Designing a minibinder for a bacterial CENP-V/GFA domain-containing protein

The target is a bacterial CENP-V/GFA domain-containing protein.

Target sequence: MLLKGSCHCQPVKFQVESKHPYPFNCCYCSICRKTAGGGGYVINLSADAESLIIEGKEYIGIYNAKTDGGFSPMERNFCRNCASALWVYDPSWVEADVRANDKCFSEYPEESIAQWHERLNLIM

Starting binder: QELYKSIRILGNFDSESIEALKESVEELERRNGGPVTGEFRSSDPDDPDSYMRTDAMEPVRLLQ

Predicted structure:
């Protein structure tokens, strides 16, 4: 499906293809809680990075989160004018078509998302 | 298994896109034969007990 959006002040506009709504989650980590508007979580929708079309790139700031050992490789994109948190990108991220792995997730995994991707052979 | 390069969009969608997301989640849940749910341990170094909640319809409700 083709999805469109913008920052609140409008000069950043995007469109992106999401092959399916998964992963589609709420993340409660401290970086997400502090960087995305104080709601106590961040919504994350997986989308095709190669399909992303952006207008107003000059308004985009990038934040790499500080950690105890350095900086995260994840690029947190935001509007420098209105502070809208837009997307998070890591060049190493891949995702599978969930239709090939589409099972009921009624059992709670004792693993991180990274460990789950490794177990499903989703690492290139 | 087909792979694609992933990016995570944080929910700044227009109204038509939110409706398209809702319809896509409804179809995913129909194919699944029920809700698509789960919870993963976070890899957050500052809060090792934090988590990610997956309930594919929950983010749709929050965006509306």
């Amino acid at each position: 499906m083709l999805l469109k959006g913008s920052c609140h002040c409008q000069p950043v506009k995007f469109q992106v293809e999401s092959k399916h709504p998964y992963p589609f989650n709420c993340c409660y980590c401290s970086i997400c809680r502090k960087t995305a508007g104080g709601g106590g979580y961040v919504i994350n929708l997986s989308a095709d990075a190669e399909s992303l079309i952006i207008e107003g790139k000059e308004y985009i700031g990038i934040y790499n989160a500080k950690t105890d050992g350095g900086f995260s490789p994840m690029e947190r994109n935001f509007c420098r004018n209105c502070a809208s948190a837009l997307w998070v990108y890591d060049p190493s991220w891949v995702e599978a078509d969930v239709r090939a792995n589409d099972k009921c997730f009624s059992e709670y995994p004792e693993e991180s998302i990274a460990q789950w991707h490794e177990r499903l052979n989703l690492i290139m | 298994q087909e792979l694609y390069k992933s990016i995570r969009i944080l929910g700044n969608f227009d109204s038509e896109s939110i409706e398209a997301l809702k319809e896509s989640v409804e179809e995913l849940e129909r194919r699944n034969g029920g809700p698509v749910t789960g919870e993963f341990r976070s890899s957050d170094p500052d809060d090792p007990d934090s988590y990610m909640r997956t309930d594919a319809m929950e983010p749709v409700r929050l965006l509306q």

Every structure and binding effect here is a computational prediction, and none comes from an experimental measurement.

What does E2Q/I7L/E39T do to the starting binder? In its first strand, Glu2 makes a backbone hydrogen bond with the target's like-charged Asp97, and Ile7 rests against target Ala47, Ala49, Trp87 and Tyr89. Glu39, in the second strand, grazes target Tyr108 and Pro109.

Prediction: A loss, so the start remains the running best. Gln2 removes the charge clash and Leu7 keeps the same neighbors, while binder Val36 leaves target Phe105. The contacts do not single out a cause.

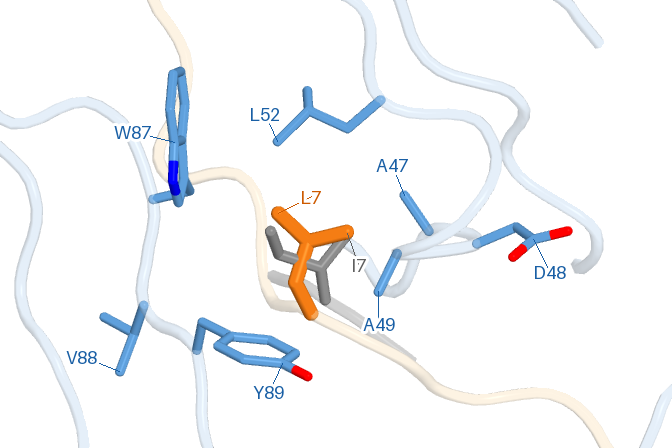
I7L near target Ala47, Ala49, Trp87 and Tyr89, with the old side chain gray, the new one orange and target residues blue. Dashes in these pictures mark polar contacts in a single prediction; only those that persist from model to model count as bonds in the text.

How does R8V/R53K fare? Arg8, in the first strand, lies against target Asn44, Ser46 and Trp93 and pairs its backbone with Val88. Arg53, in the third strand, pairs with target Cys26.

Prediction: Essentially no change, and the edits are not kept. Val8 gives up Ser46, but both backbone bonds survive, suggesting that strand pairing matters more here than either arginine.

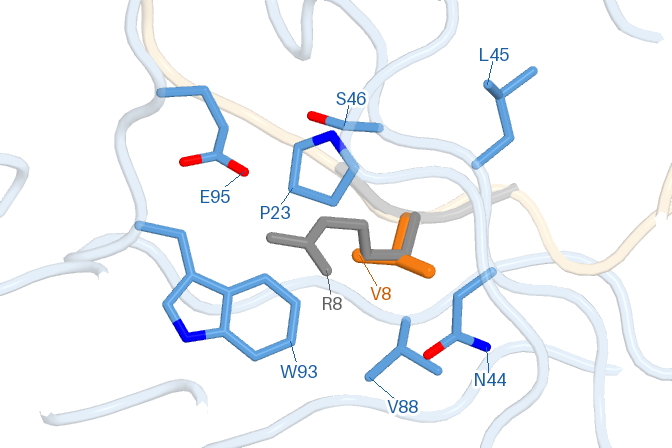
R8V beside target Asn44, Ser46, Val88 and Trp93.

What about R53L alone, at the residue whose backbone bonds to target Cys26?

Prediction: This is a loss. Leu53 misses that bond and only brushes target Ile113, while binder Val25 and Val36 lose aromatic partners. Leucine can make the same backbone bond as arginine, so the effect is probably indirect, through how the strand sits.

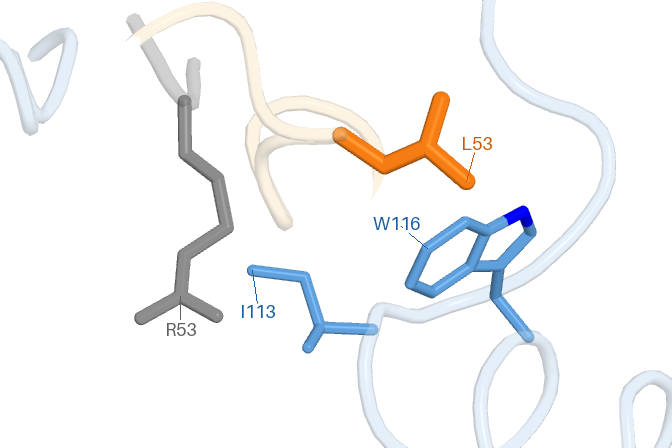
R53L near target Ile113 and Trp116, with the old binder overlaid on the new pose.

Next, what comes of S6D/R8Q? Ser6 pairs its backbone with target Trp93, and nearby Arg8 touches that same tryptophan along with Asn44 and Ser46.

Prediction: A large loss, with no reliable placement of the binder. Since valine was tolerated at position 8, suspicion falls on Asp6, which adds negative charge near target Glu95. Neither edit is tested alone, though.

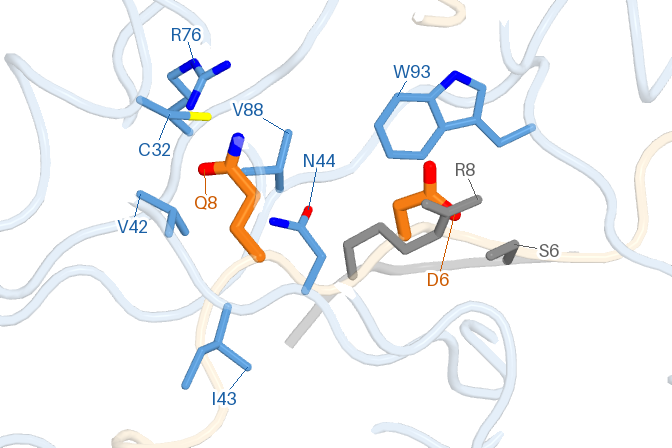
S6D/R8Q overlaid on the earlier pose, near target Asn44, Val88 and Trp93.

Where does I7L/A20L/T54S lead? Ile7 sits by target Trp87 and Tyr89, Ala20 in the first helix skims target Met1, and Thr54 in the third strand touches target Tyr22.

Prediction: To a loss. Leu20 makes only glancing contacts, Ser54 has no lasting partner, and binder Arg41 trades its backbone bond with target Glu111 for a salt bridge to Glu110. Both candidates with Leu7 lose, perhaps because isoleucine better suits a strand, but both carry other edits.

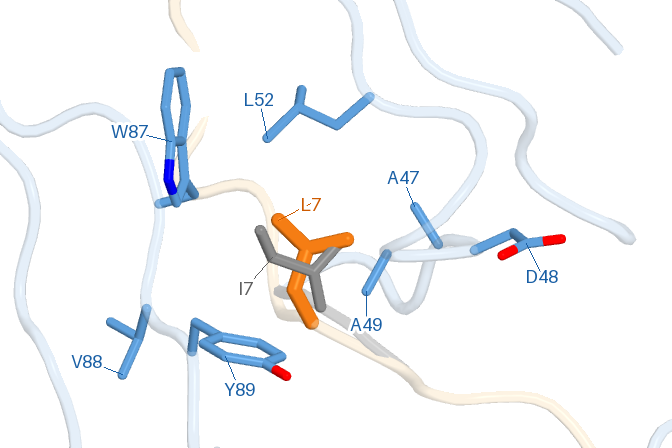
I7L among target Ala47, Ala49, Trp87 and Tyr89.

How about L10H/S43D/A56L? Leu10, just past the first strand, nestles among target Val42 and Ala85 through Val88. Ser43, in a loop, has no regular partner, and Ala56 in the second helix just reaches target Phe24.

Prediction: A gain, and this candidate becomes the running best. His10 keeps leucine's contacts and adds hydrogen bonds to target Asn44 and the backbone of Ile43. Leu56 settles against Phe24, while Asp43 hardly engages. The added polar bonds and hydrophobic contact are both plausible contributors.

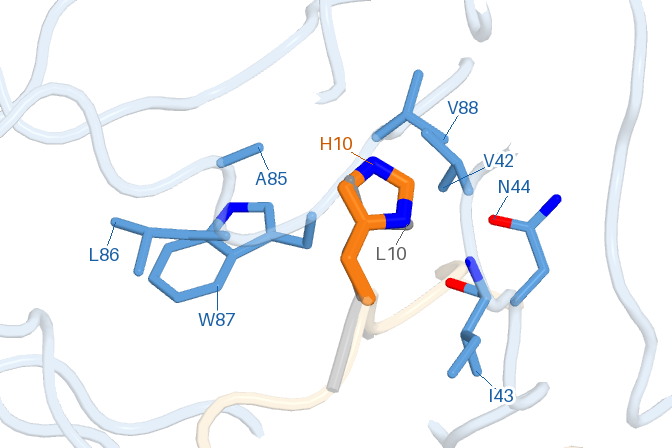
L10H amid target Val42, Ile43, Asn44, Leu86 and Trp87.

What happens with S6H/L21H? Ser6 is the backbone partner of target Trp93, and Leu21 in the first helix lies on target Met1, Phe24 and Leu45.

Prediction: The loss is large, and the model finds no convincing arrangement. A polar ring may suit Leu21's greasy patch poorly, or histidine may crowd position 6.

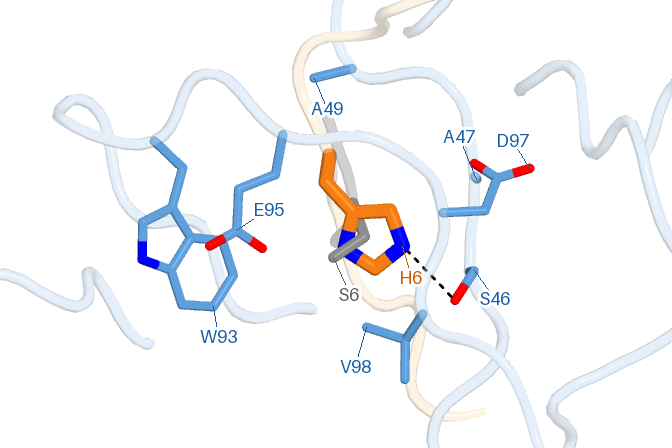
S6H near target Trp93, Glu95 and Asp97.

And F13Q/L21F/D46S? Binder loop residue Phe13 covers the target's Leu3, Phe14 and Leu45, the last shared with binder Leu21. Asp46, in another loop, touches target Thr67 close to the like-charged Asp68.

Prediction: Again a large loss, with the binding mode left uncertain. Glutamine would cover a hydrophobic surface poorly, and Phe21 may be too bulky. Any relief from removing Asp46's charge evidently cannot compensate.

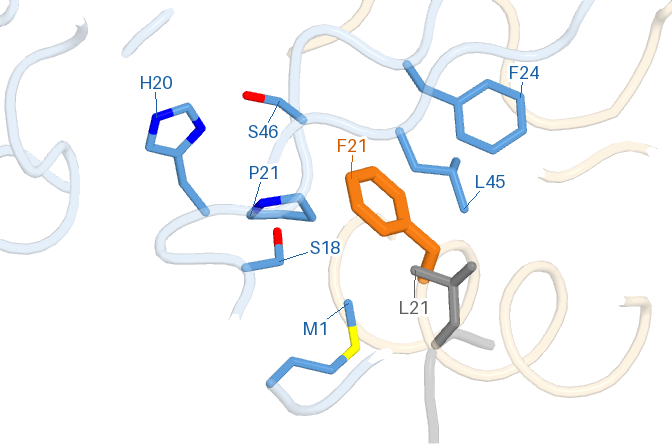
L21F beside target Met1, Pro21, Phe24 and Leu45.

What is the effect of P35M/G38Y? Pro35 in a loop and Gly38 in the second strand both lightly touch target Tyr108.

Prediction: A large loss follows. Tyr38 reaches target Tyr22 and Pro109, but Met35 finds no stable partner and binder Leu21 leaves target Phe24. Proline and glycine have unusual backbone preferences, so they may matter more for the binder's shape than for its contacts.

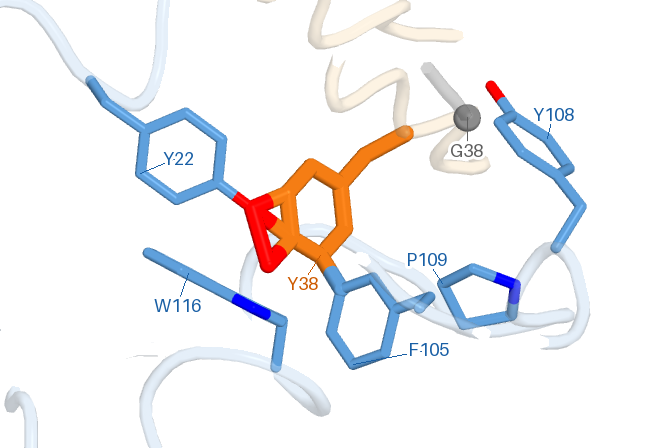
G38Y near target Tyr22, Tyr108 and Pro109.

How does the binder respond to L3K/F13Q? Its Leu3, in the first strand, contacts target Ala96 and Ile123, while Phe13 lies over target Phe14 and Leu45.

Prediction: With a large loss and no trustworthy pose. Both edits put polar groups against nonpolar partners. Gln13 now appears in two such results, which points to a need for hydrophobic bulk there without proving it.

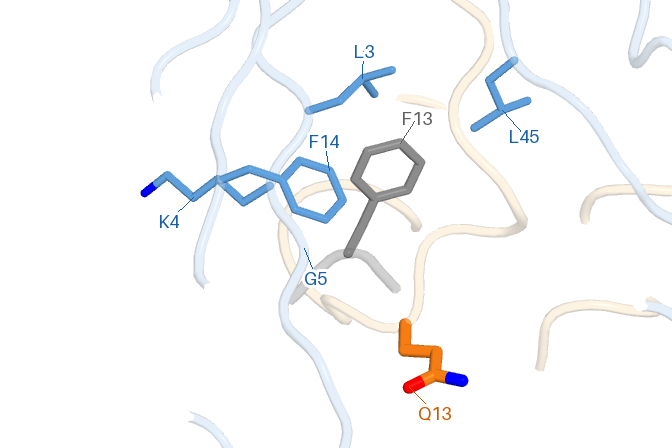
F13Q beside the target's Leu3, Phe14 and Leu45.

What does Y4H/H10L/R53I bring? Tyr4, in the first strand, touches target Lys19, Asp48, Glu95 and Ala96 and hydrogen-bonds to His20. His10 bonds to target Ile43 and Asn44, and Arg53 to Cys26.

Prediction: It brings a loss. His4 retains only the backbone bond to Glu95, and Leu10 gives up histidine's extra hydrogen bonds. Ile53 keeps its pairing and adds target Tyr28, so positions 4 and 10 are the likelier causes.

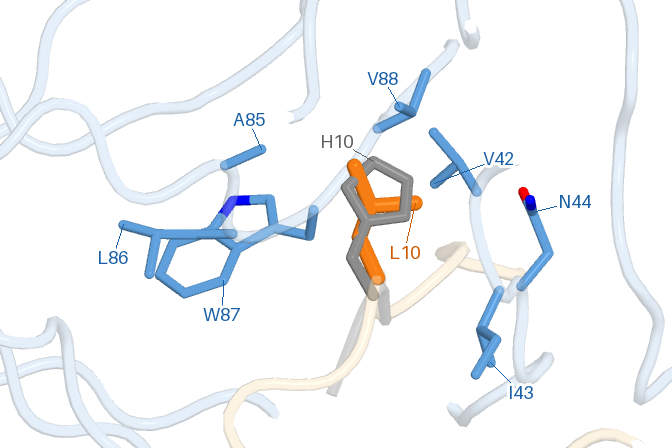
H10L among target Val42, Ile43, Asn44 and Leu86.

What follows from N32G/Y51E/R53K? Asn32 in the first helix touches target Phe105. In the third strand, Tyr51 lies against and pairs with target Tyr28, while Arg53 pairs with Cys26.

Prediction: A large loss, with a shifted pose. Glu51 and Lys53 both disengage, and Gly32 only grazes target Lys103. Lys53 was tolerated earlier, so losing the aromatic ring or weakening the helix with glycine seems more likely to be responsible.

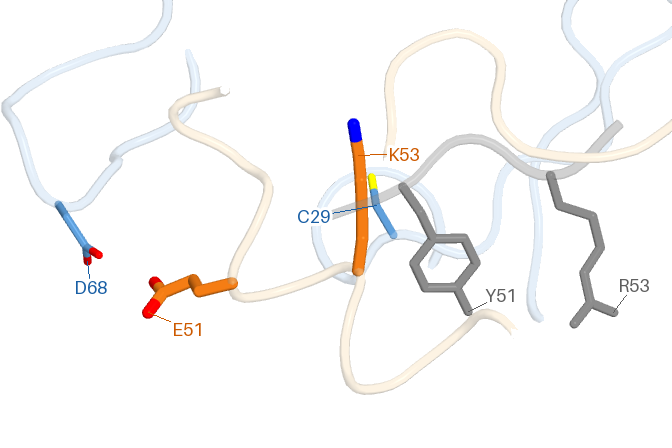
Y51E/R53K near target Cys29 and Asp68, with the old binder overlaid on the new pose.

What does P59I do on its own? Pro59 sits in the second helix against target Phe24 and Ile43.

Prediction: A gain, carried forward in the running best. Ile59 keeps both partners and extends to target Asn25 and Cys26, and binder Thr54 gains a hydrogen bond to the backbone of Phe24. Isoleucine probably fills this patch better, and it restores the backbone NH that proline lacks.

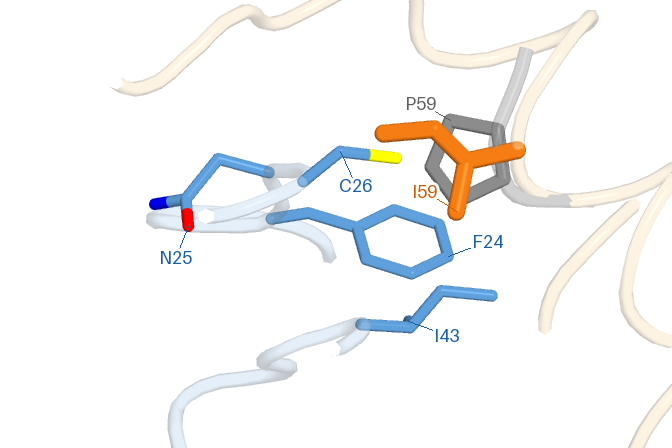
P59I beside target Phe24, Asn25, Cys26 and Ile43.

How does I9Y/L28N/E39Q turn out? Ile9, in the first strand, meets target Phe14, Val16 and Trp87 and pairs with Leu45. Leu28, in the first helix, contacts target Pro21, Tyr22 and Phe105, and Glu39 skirts target Glu111.

Prediction: As a large loss. Tyr9 forfeits isoleucine's contacts and backbone bond, Asn28 keeps only Pro21, and Gln39 stays peripheral. Tyrosine may be too big for its site and asparagine too small and polar.

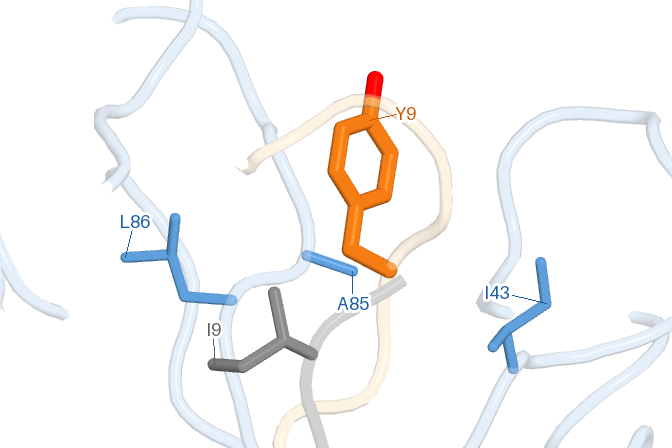
I9Y near target Ile43, Ala85 and Leu86, with the old binder overlaid on the new pose.

What about I7E, where isoleucine rests against target Ala47, Ala49, Trp87 and Tyr89?

Prediction: The result is a loss. Glu7 keeps the backbone bond to Ala47, reaches target Leu52 and hydrogen-bonds to Trp87, but loses close packing with Ala47 and Trp87. The new bond probably cannot repay the cost of putting a charge in nonpolar surroundings.

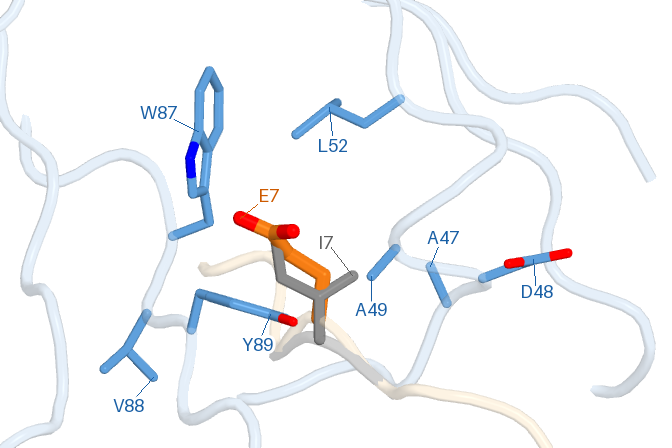
I7E among target Ala47, Ala49, Leu52, Trp87 and Tyr89.

What comes of E39I/L62K? Glu39 sits on the fringe of the interface by target Glu111, and Leu62 in the second helix touches target Tyr41.

Prediction: A gain, and both edits join the running best. Lys62 keeps Tyr41, hydrogen-bonds to it and reaches target Cys26. Ile39 makes only light contacts, but it suits a strand and removes a negative charge near Glu111. Either edit could be responsible.

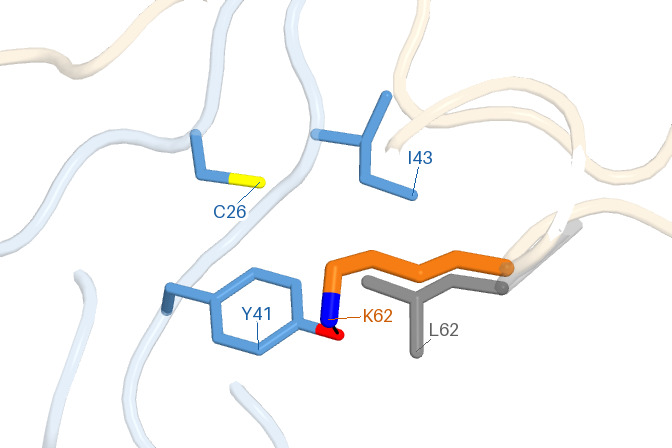
L62K beside target Cys26, Tyr41 and Ile43.

How does F40M compare? Phe40, in the second strand, spans target Tyr22, Ser106, Glu111, Ser112, Ile113 and Trp116.

Prediction: About level, so Phe40 stays. Met40 holds only Ile113 and Trp116, which suggests that this hydrophobic pair is the part that counts.

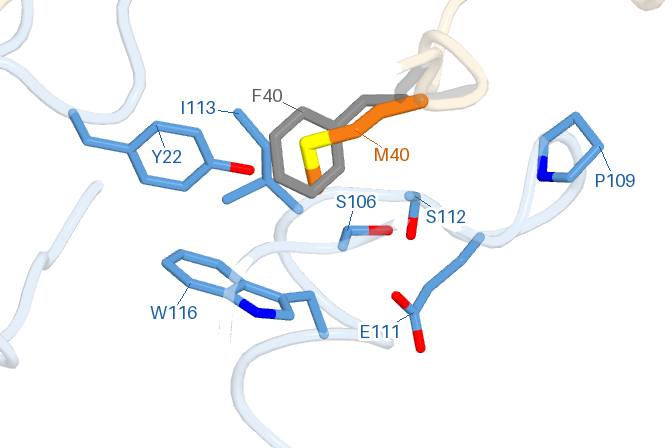
F40M near target Tyr22, Ile113 and Trp116.

The best design overall carries L10H/E39I/S43D/A56L/P59I/L62K. It shows a large predicted gain over the start, with a confidently modelled interface.

Final binder: QELYKSIRIHGNFDSESIEALKESVEELERRNGGPVTGIFRSDDPDDPDSYMRTDLMEIVRKLQ

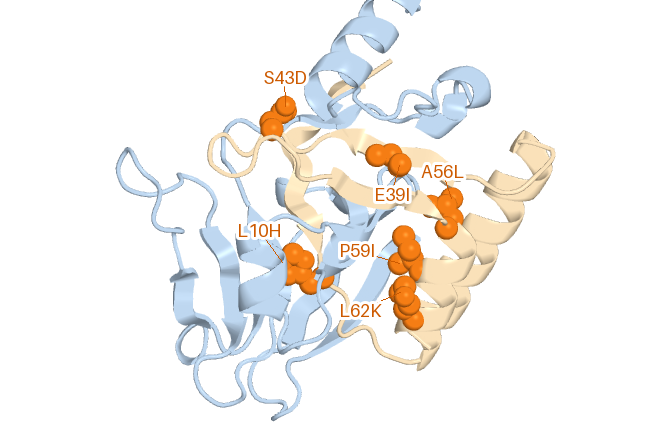
The final complex, with the target pale blue, the binder pale orange and side chains that differ from the start as orange spheres.

For this target, the predictions favor intact backbone pairing along the binder's first strand and between binder positions 51 and 53 and target Tyr28 and Cys26. They favor branched hydrophobic side chains at binder positions 7 and 9, near target Trp87, and at 59, against target Phe24 and Ile43. Position 40 accepts phenylalanine or methionine against target Ile113 and Trp116.

With less certainty, because the edits came in groups, they favor aromatics at binder positions 4, 13 and 51, leucine at 21, 28 and 56, and side chains that both pack and hydrogen-bond at 10 and 62, namely histidine and lysine. Charge at position 7 and leucine at 53 are best avoided, and the grouped losses also caution against a polar residue at 13, a bulky ring at 9 or 21, and replacing Ser6, Pro35 or Gly38.